Substitutions in a minibinder against a sensory transduction regulator

The target is a sensory transduction regulator from Xanthomonadaceae.

Target sequence: MKRLPVATALLAASICPPLFAAPPTPKAEAPATQAGADAALGQRLRALGLEPQVDGDGDYRLLFALDGGRQQVTYVRSHTERFGQLEIREIWSPAYQAPGDTLPADIANRLLQDGQENILGAWVRQDGTAIYVTRVPADLAGASLSDAIEATTRAADAMEAQLTPGKDRF

Starting binder sequence: MIDFEGDARAIYRALLRRVVRELKERGVYDEDTYQEARLQASLYLGPKRKRPRNEEEARKLVELVVRDVLAAR

In silico complex, binder last:
């Protein structure tokens, strides 16, 4: 079955639900966001003109229309990771799935070589899936966040085009 | 039965088998939903760091993967 159309149509839900639906005097209970979605992140993504769709784990899914009729899916994780004084947000975009549950060696080596050409992220393997992962400060916003998302998306799409010419699965 | 202390690939295969069974029971199994299930399972086990440690976590993970597969259609 074909993937959903570009994120724009699905994210017409950026139309806010009616605020007059009686905001309670909050007891500081944040309204349930979808499955732990980071609402401030969602607002930052919408402020960039993006139309994020919240997935079942609360991560934001973005579908980009790219040149030549290509598309690419990218995720921005709601949960952050800590390393010392750094709080890190991950951005992912898948680019390839092997038929089996691991990557062929020639593809894995190509991905490692590609890592020399990319400024921000790195390739990772989960089972037979190759995923480009960019790690940024958790509070990244504005143009810098937009640049990180674009870099992630374009690296994944370019590699997909190299590894599976004529396909646009992701 | 999943060996929760065992090989990561065996866990992936067992998870995927359960997801496929659920998709078939719902009448929505096809090549596109299968490939999306492979992707979503990999995302949950990898960068989402949701390796299940027991049967309850495995059941919840199957439900999350199925939900995301259907939402991506």
């Amino acid at each position: 079955m074909k993937r959903l159309p570009v994120a724009t149509a699905l994210l017409a839900a950026s139309i806010c639900p009616p605020l007059f639906a009686a905001p309670p005097t909050p007891k500081a209970e944040a309204p349930a966001t979808q499955a732990g979605a980071d609402a401030a992140l969602g607002q930052r993504l919408r402020a960039l003109g993006l139309e994020p769709q919240v997935d079942g784990d609360g991560d934001y899914r973005l579908l980009f229309a790219l040149d030549g009729g290509r598309q690419q899916v990218t995720y921005v994780r709601s949960h952050t990771e800590r390393f010392g004084q750094l709080e890190i947000r991950e951005i992912w975009s898948p680019a390839y799935q092997a038929p089996g549950d691991t990557l062929p060696a020639d593809i894995a080596n190509r991905l490692l070589q590609d890592g020399q050409e990319n400024i921000l992220g790195a390739w990772v393997r989960q089972d037979g899936t190759a995923i480009y992962v960019t790690r940024v400060p958790a509070d990244l916003a504005g143009a810098s966040l937009s640049d990180a998302i674009e870099a992630t998306t374009r690296a994944a799409d370019a590699m997909e085009a190299q590894l599976t010419p004529g396909k646009d699965r992701f | 039965m999943i060996d929760f202390e065992g090989d990561a690939r065996a866990i992936y295969r067992a998870l995927l088998r359960r997801v496929v069974r659920e998709l078939k029971e719902r009448g929505v199994y096809d090549e596109d939903t299968y490939q999306e299930a492979r992707l979503q399972a990999s995302l949950y086990l990898g960068p989402k760091r949701k390796r299940p440690r027991n049967e309850e976590e495995a059941r919840k993970l199957v439900e999350l993967v199925v939900r995301d597969v259907l939402a991506a259609r």

All structures and binding effects here are computed predictions, not laboratory measurements.

1. Binder Arg9 rests on target Asp101, while binder Lys48 forms salt bridges with target Asp55, Asp57 and Asp59. What follows from changing arginine 9 to leucine and lysine 48 to histidine? Predicted affinity falls sharply, so the starting design remains the template on which variants are built. No reliable complex emerges. Mostly uncharged histidine probably suits the aspartates poorly, though either substitution could be responsible.

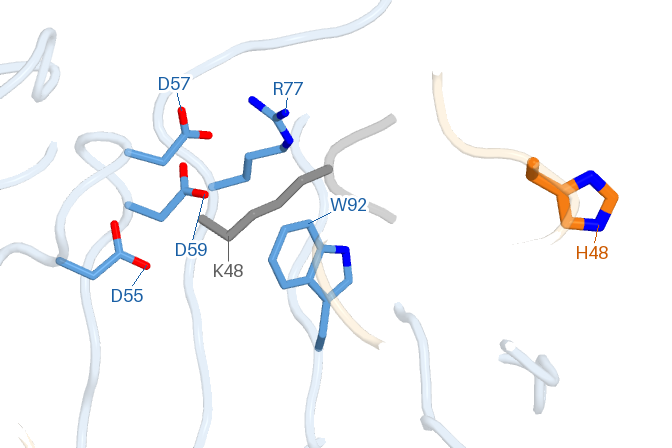
Lysine 48 (gray) to histidine (orange), laid onto the template's pose, with target Asp55, Asp57 and Asp59 in blue. These views use one predicted model apiece and draw its polar contacts as dashes; the discussion ignores those that don't recur across predictions.

2. What does leucine 39 to valine do, where the leucine lies against target Pro94 and Phe170? It is predicted to be severely damaging and is dropped. The binder cannot be placed with confidence, perhaps because valine is shorter and less suited to a helix.

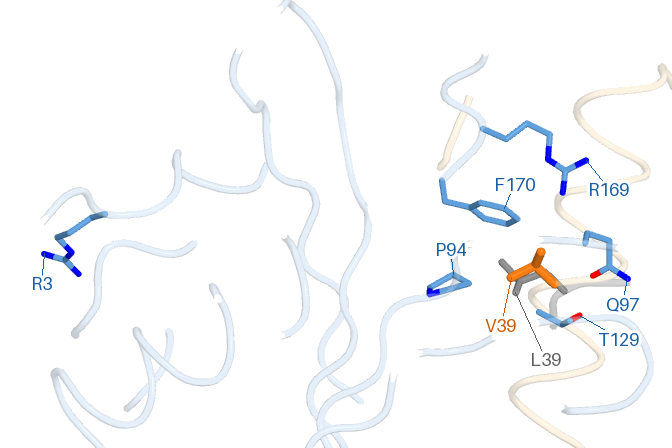
Leucine 39 to valine, near target Pro94 and Phe170.

3. Binder Tyr44 leans on target Asp57 and hydrogen-bonds to its backbone. How does tyrosine 44 to phenylalanine fare? The predicted loss is large, and the template stands. No dependable pose is found. Since only the hydroxyl is removed, its hydrogen bond probably matters.

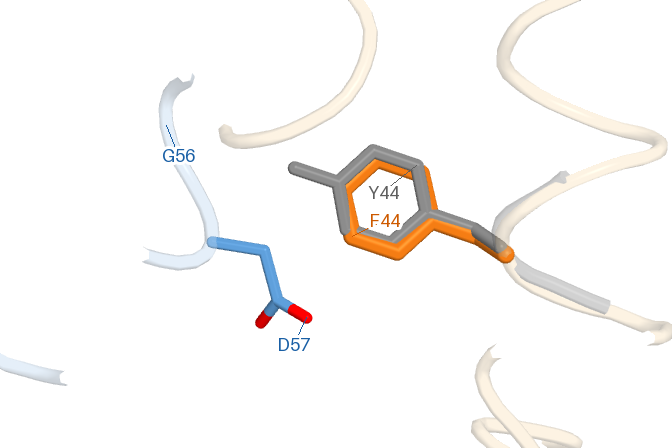
Tyrosine 44 to phenylalanine, beside target Gly56 and Asp57.

4. What comes of proline 47 to leucine, at a site touching target Trp92 and Ile131? Predicted affinity rises, and this variant becomes the template. Leu47 keeps both contacts and its backbone hydrogen-bonds to target Arg77, although contacts elsewhere lapse, including binder Ser42's hydrogen bond to target Thr129. Leucine plausibly fills this hydrophobic patch of sheet better.

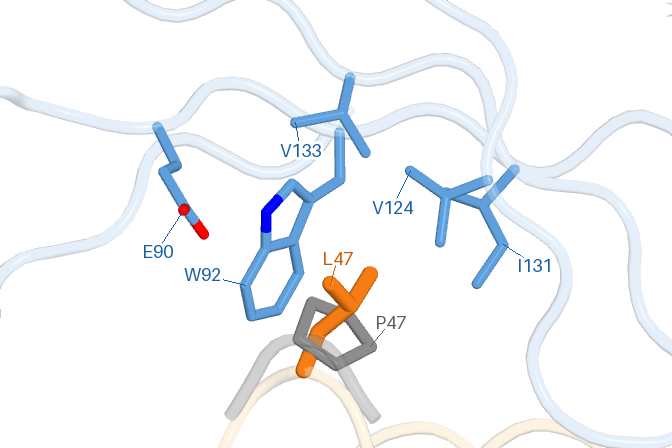
Proline 47 to leucine, among target Trp92, Val124, Ile131 and Val133.

5. Binder Arg59, in the third helix, has no steady target partner. Does arginine 59 to glutamate matter? It is predicted to be neutral and is not kept. Glutamate finds no partner either, which likely explains why reversing the charge does so little.

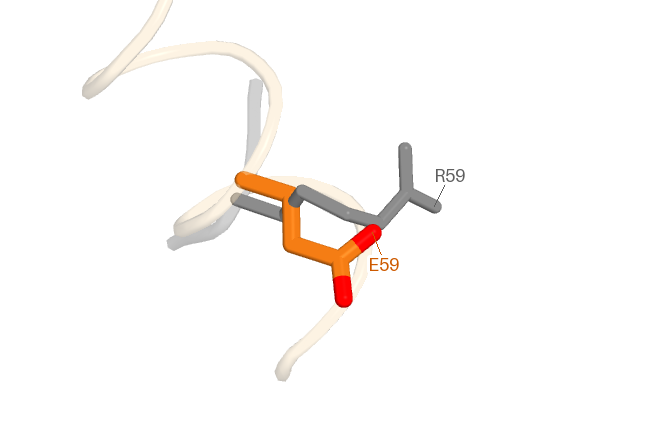
Arginine 59 to glutamate, with no target residue close enough to show.

6. In the binder's first helix, Ala8 makes no lasting target contact and Arg9 meets target Asp101. What about alanine 8 to serine with arginine 9 to serine? The pair is expected to enhance affinity, and both join the template. Each serine grazes target Asp127, Ser9 also brushes target Asp101, and binder Ser42 regains its bond to target Thr129. These light contacts do not clearly explain the result or single out either substitution.

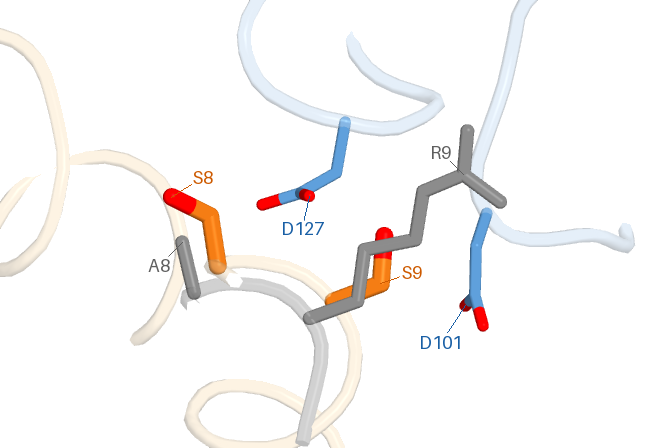
Alanine 8 and arginine 9 to serine, near target Asp101 and Asp127.

7. With binder Leu39 still against target Pro94 and Phe170, how does leucine 39 to valine fare in the present template? It brings a predicted loss and is set aside. Val39 retains Phe170 but misses Pro94, while binder Arg38 and Ser42 rearrange their hydrogen bonds. Leucine's length seems necessary to span both partners.

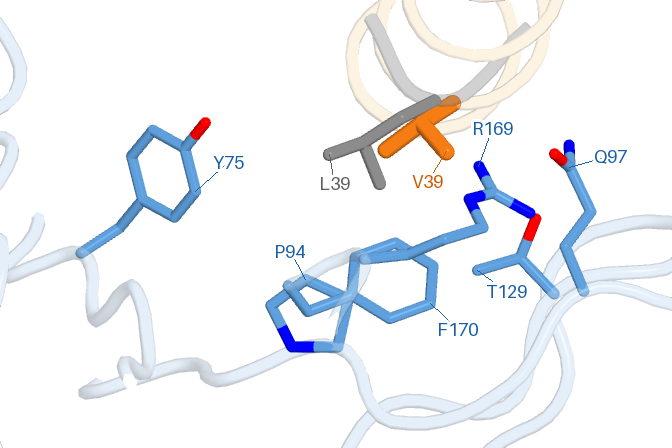
Leucine 39 to valine, with target Tyr75, Pro94 and Phe170.

8. Binder Arg38 lies along target Gln97 and hydrogen-bonds to the backbone of target Ala98; binder Leu43 touches target Tyr75. What is the effect of arginine 38 to lysine with leucine 43 to proline? The variant is predicted to be strongly deleterious and is discarded. Its binding pose is uncertain. A mid-helix proline probably distorts the second helix, though lysine may contribute.

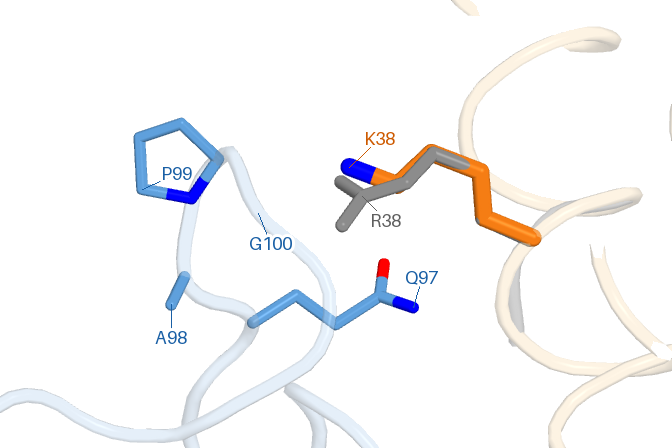
Arginine 38 to lysine, laid onto the template's pose beside target Gln97 and Ala98.

9. What if leucine 39 to phenylalanine accompanies tyrosine 44 to arginine, the leucine touching target Pro94 and Phe170 and the tyrosine target Asp57? Predicted affinity falls steeply, leaving the template unchanged. No convincing complex is modelled. Crowding at position 39, loss of the tyrosine hydroxyl, or both could be the cause.

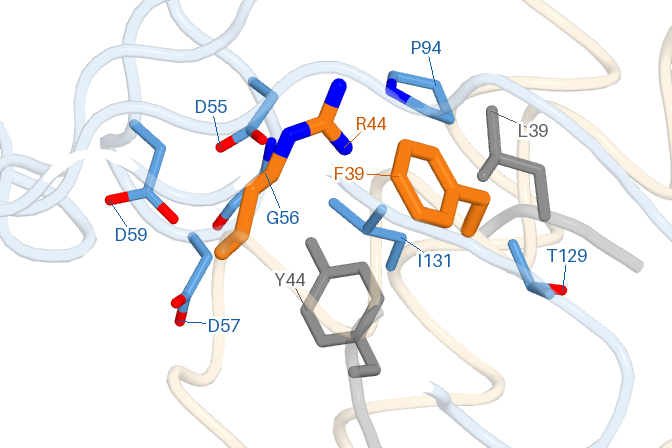
Leucine 39 to phenylalanine and tyrosine 44 to arginine, overlaid on the template's pose near target Pro94 and Asp57.

10. Binder Leu47 now nestles among target Trp92, Val124, Gln126, Ile131 and Val133. What does leucine 47 to lysine bring? It is expected to reduce affinity, so leucine stays. Lys47 keeps Trp92 and forms a salt bridge with target Glu90, but loses the other packing and approaches positively charged target Arg135. The new ion pair apparently cannot repay those costs.

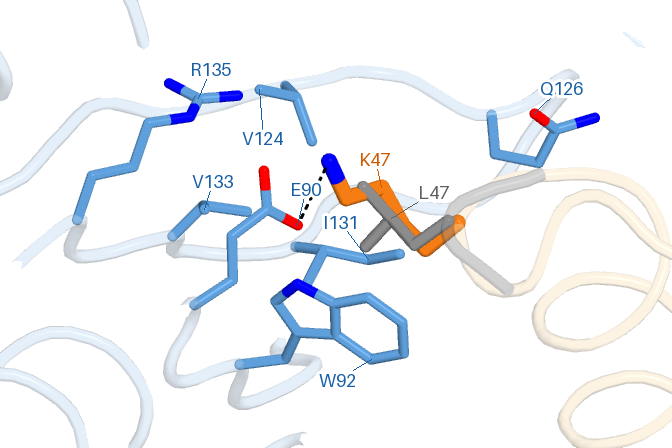
Leucine 47 to lysine, with target Glu90, Trp92, Ile131 and Arg135.

11. Binder Arg67 touches target Gly56, and binder Asp68 hydrogen-bonds to that glycine's backbone while abutting like-charged target Asp55. How do arginine 67 to alanine and aspartate 68 to asparagine act together? They are predicted to be damaging, and neither is retained. Asn68 keeps the aspartate's contacts without its charge, but Ala67 loses Gly56 and binder Lys48 stops packing against target Asp57. The lost packing may outweigh any relief from repulsion.

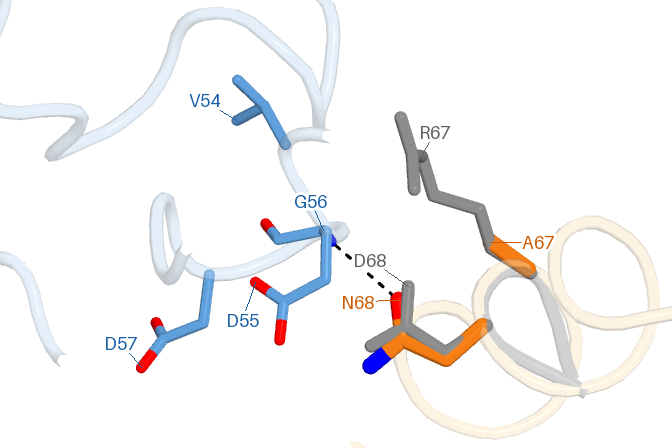
Arginine 67 to alanine and aspartate 68 to asparagine, by target Asp55 and Gly56.

12. What results from glutamate 25 to arginine, at a first-helix position lacking steady target contact? Predicted affinity hardly moves, and the template keeps glutamate. Arg25 does not engage the target either, so its charge presumably counts for little.

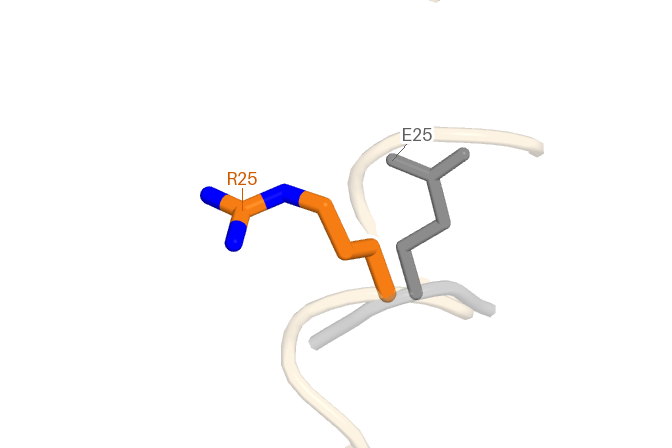
Glutamate 25 to arginine, with no target residue nearby.

13. Binder Ser42 hydrogen-bonds to target Thr129. How does serine 42 to alanine turn out? It is predicted to be beneficial and enters the template. Ala42 sits against target Gln126 and Thr129. Binder Ser9 gains a hydrogen bond to target Asp127, and binder Arg49 gains a salt bridge to target Glu90 while nearing like-charged target Arg135. Snug packing and alanine's preference for helices may be worth more than the hydroxyl.

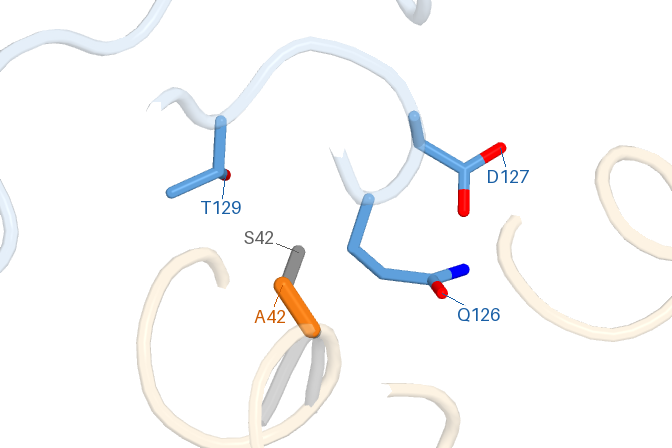
Serine 42 to alanine, beside target Gln126, Asp127 and Thr129.

14. Binder Tyr44 and Asp68 hydrogen-bond to the target backbone at Asp57 and Gly56, respectively. What follows from tyrosine 44 to leucine with aspartate 68 to serine? A large predicted loss rules the pair out. Leu44 still touches Asp57 but cannot make the hydrogen bond, and Ser68 has no steady partner. Losing both bonds probably loosens the hold on this loop, though their shares are unknown.

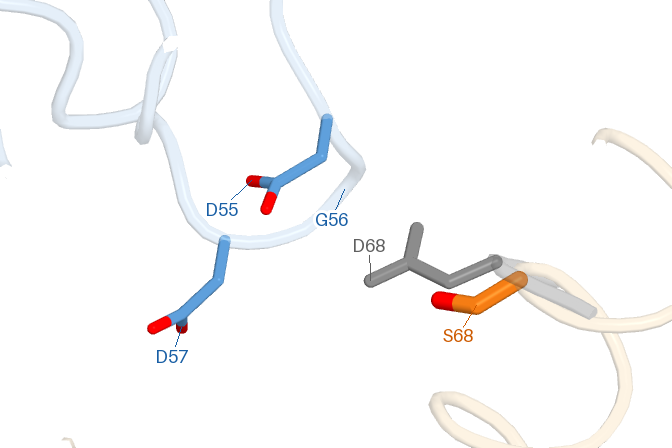
Aspartate 68 to serine, near target Asp55, Gly56 and Asp57.

15. Binder Leu43 meets target Tyr75, and binder Lys48 pairs with target Asp55, Asp57 and Asp59. What about leucine 43 to tyrosine with lysine 48 to methionine? This is expected to reduce affinity greatly, and the template holds. No trustworthy pose results. Methionine cannot form the salt bridges and tyrosine may be too bulky, but the effects cannot be separated.

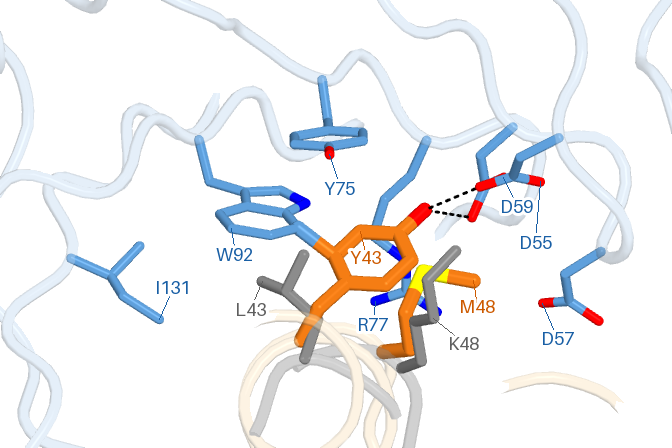
Leucine 43 to tyrosine and lysine 48 to methionine, with target Tyr75, Asp55, Asp57 and Asp59.

16. Where binder Tyr44 rests on target Asp57 and bonds to its backbone, what does tyrosine 44 to glutamate do? Predicted affinity falls a long way, so tyrosine remains. The modelled binder has no settled placement. Glutamate lacks tyrosine's hydrogen-bond donor and is probably repelled by the acidic loop.

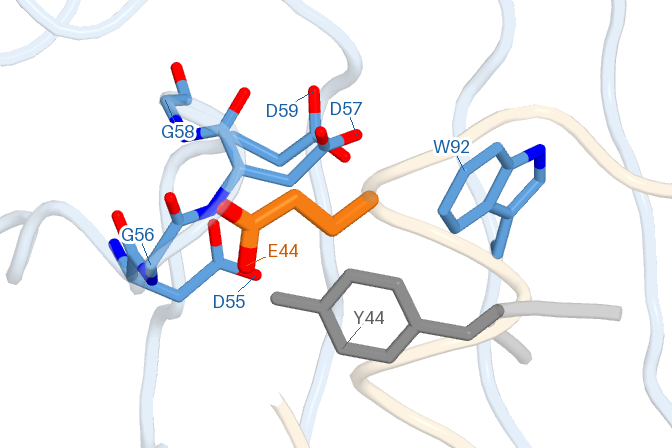
Tyrosine 44 to glutamate, laid onto the template's pose by target Asp55, Asp57 and Asp59.

17. Does methionine 1 to glutamate make a difference, at a binder terminus with no stable target contact? It is predicted to be tolerated, with no clear gain, and is not adopted. Glu1 likewise makes no lasting contact, suggesting that this end lies outside the interface.

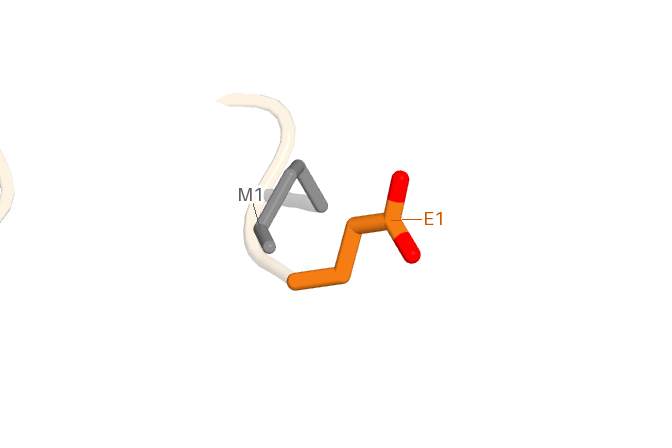
Methionine 1 to glutamate, with no target residue within drawing range.

The best design overall is variant 13, which carries Ser8, Ser9, Ala42 and Leu47. Its interface is confidently modelled, and its predicted gain over the start is large.

Final binder sequence: MIDFEGDSSAIYRALLRRVVRELKERGVYDEDTYQEARLQAALYLGLKRKRPRNEEEARKLVELVVRDVLAAR

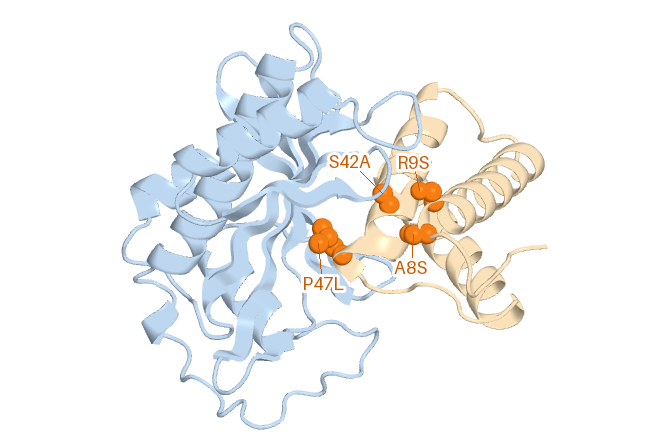
The final complex, with the target pale blue, the binder pale orange and side chains that differ from the start as orange spheres.

The predictions favor a binder whose second helix lays nonpolar side chains on the target's sheet. Binder Leu39 reaches target Pro94 and Phe170, small Ala42 fits against target Gln126 and Thr129, Leu43 meets target Tyr75, and Leu47 fills the hydrophobic patch around target Trp92.

At the target's acidic stretch from Asp55 to Asp59, they favor binder Tyr44 with its hydroxyl. Paired substitutions also suggest keeping a positive Lys48 and the Arg67 and Asp68 combination there, and using serines at positions 8 and 9 near target Asp127.

The predictions argue against valine at binder position 39, phenylalanine or glutamate at 44, lysine at 47 and probably proline at 43. Charge changes at positions 1, 25 and 59, which lack steady target contacts, are expected to do little.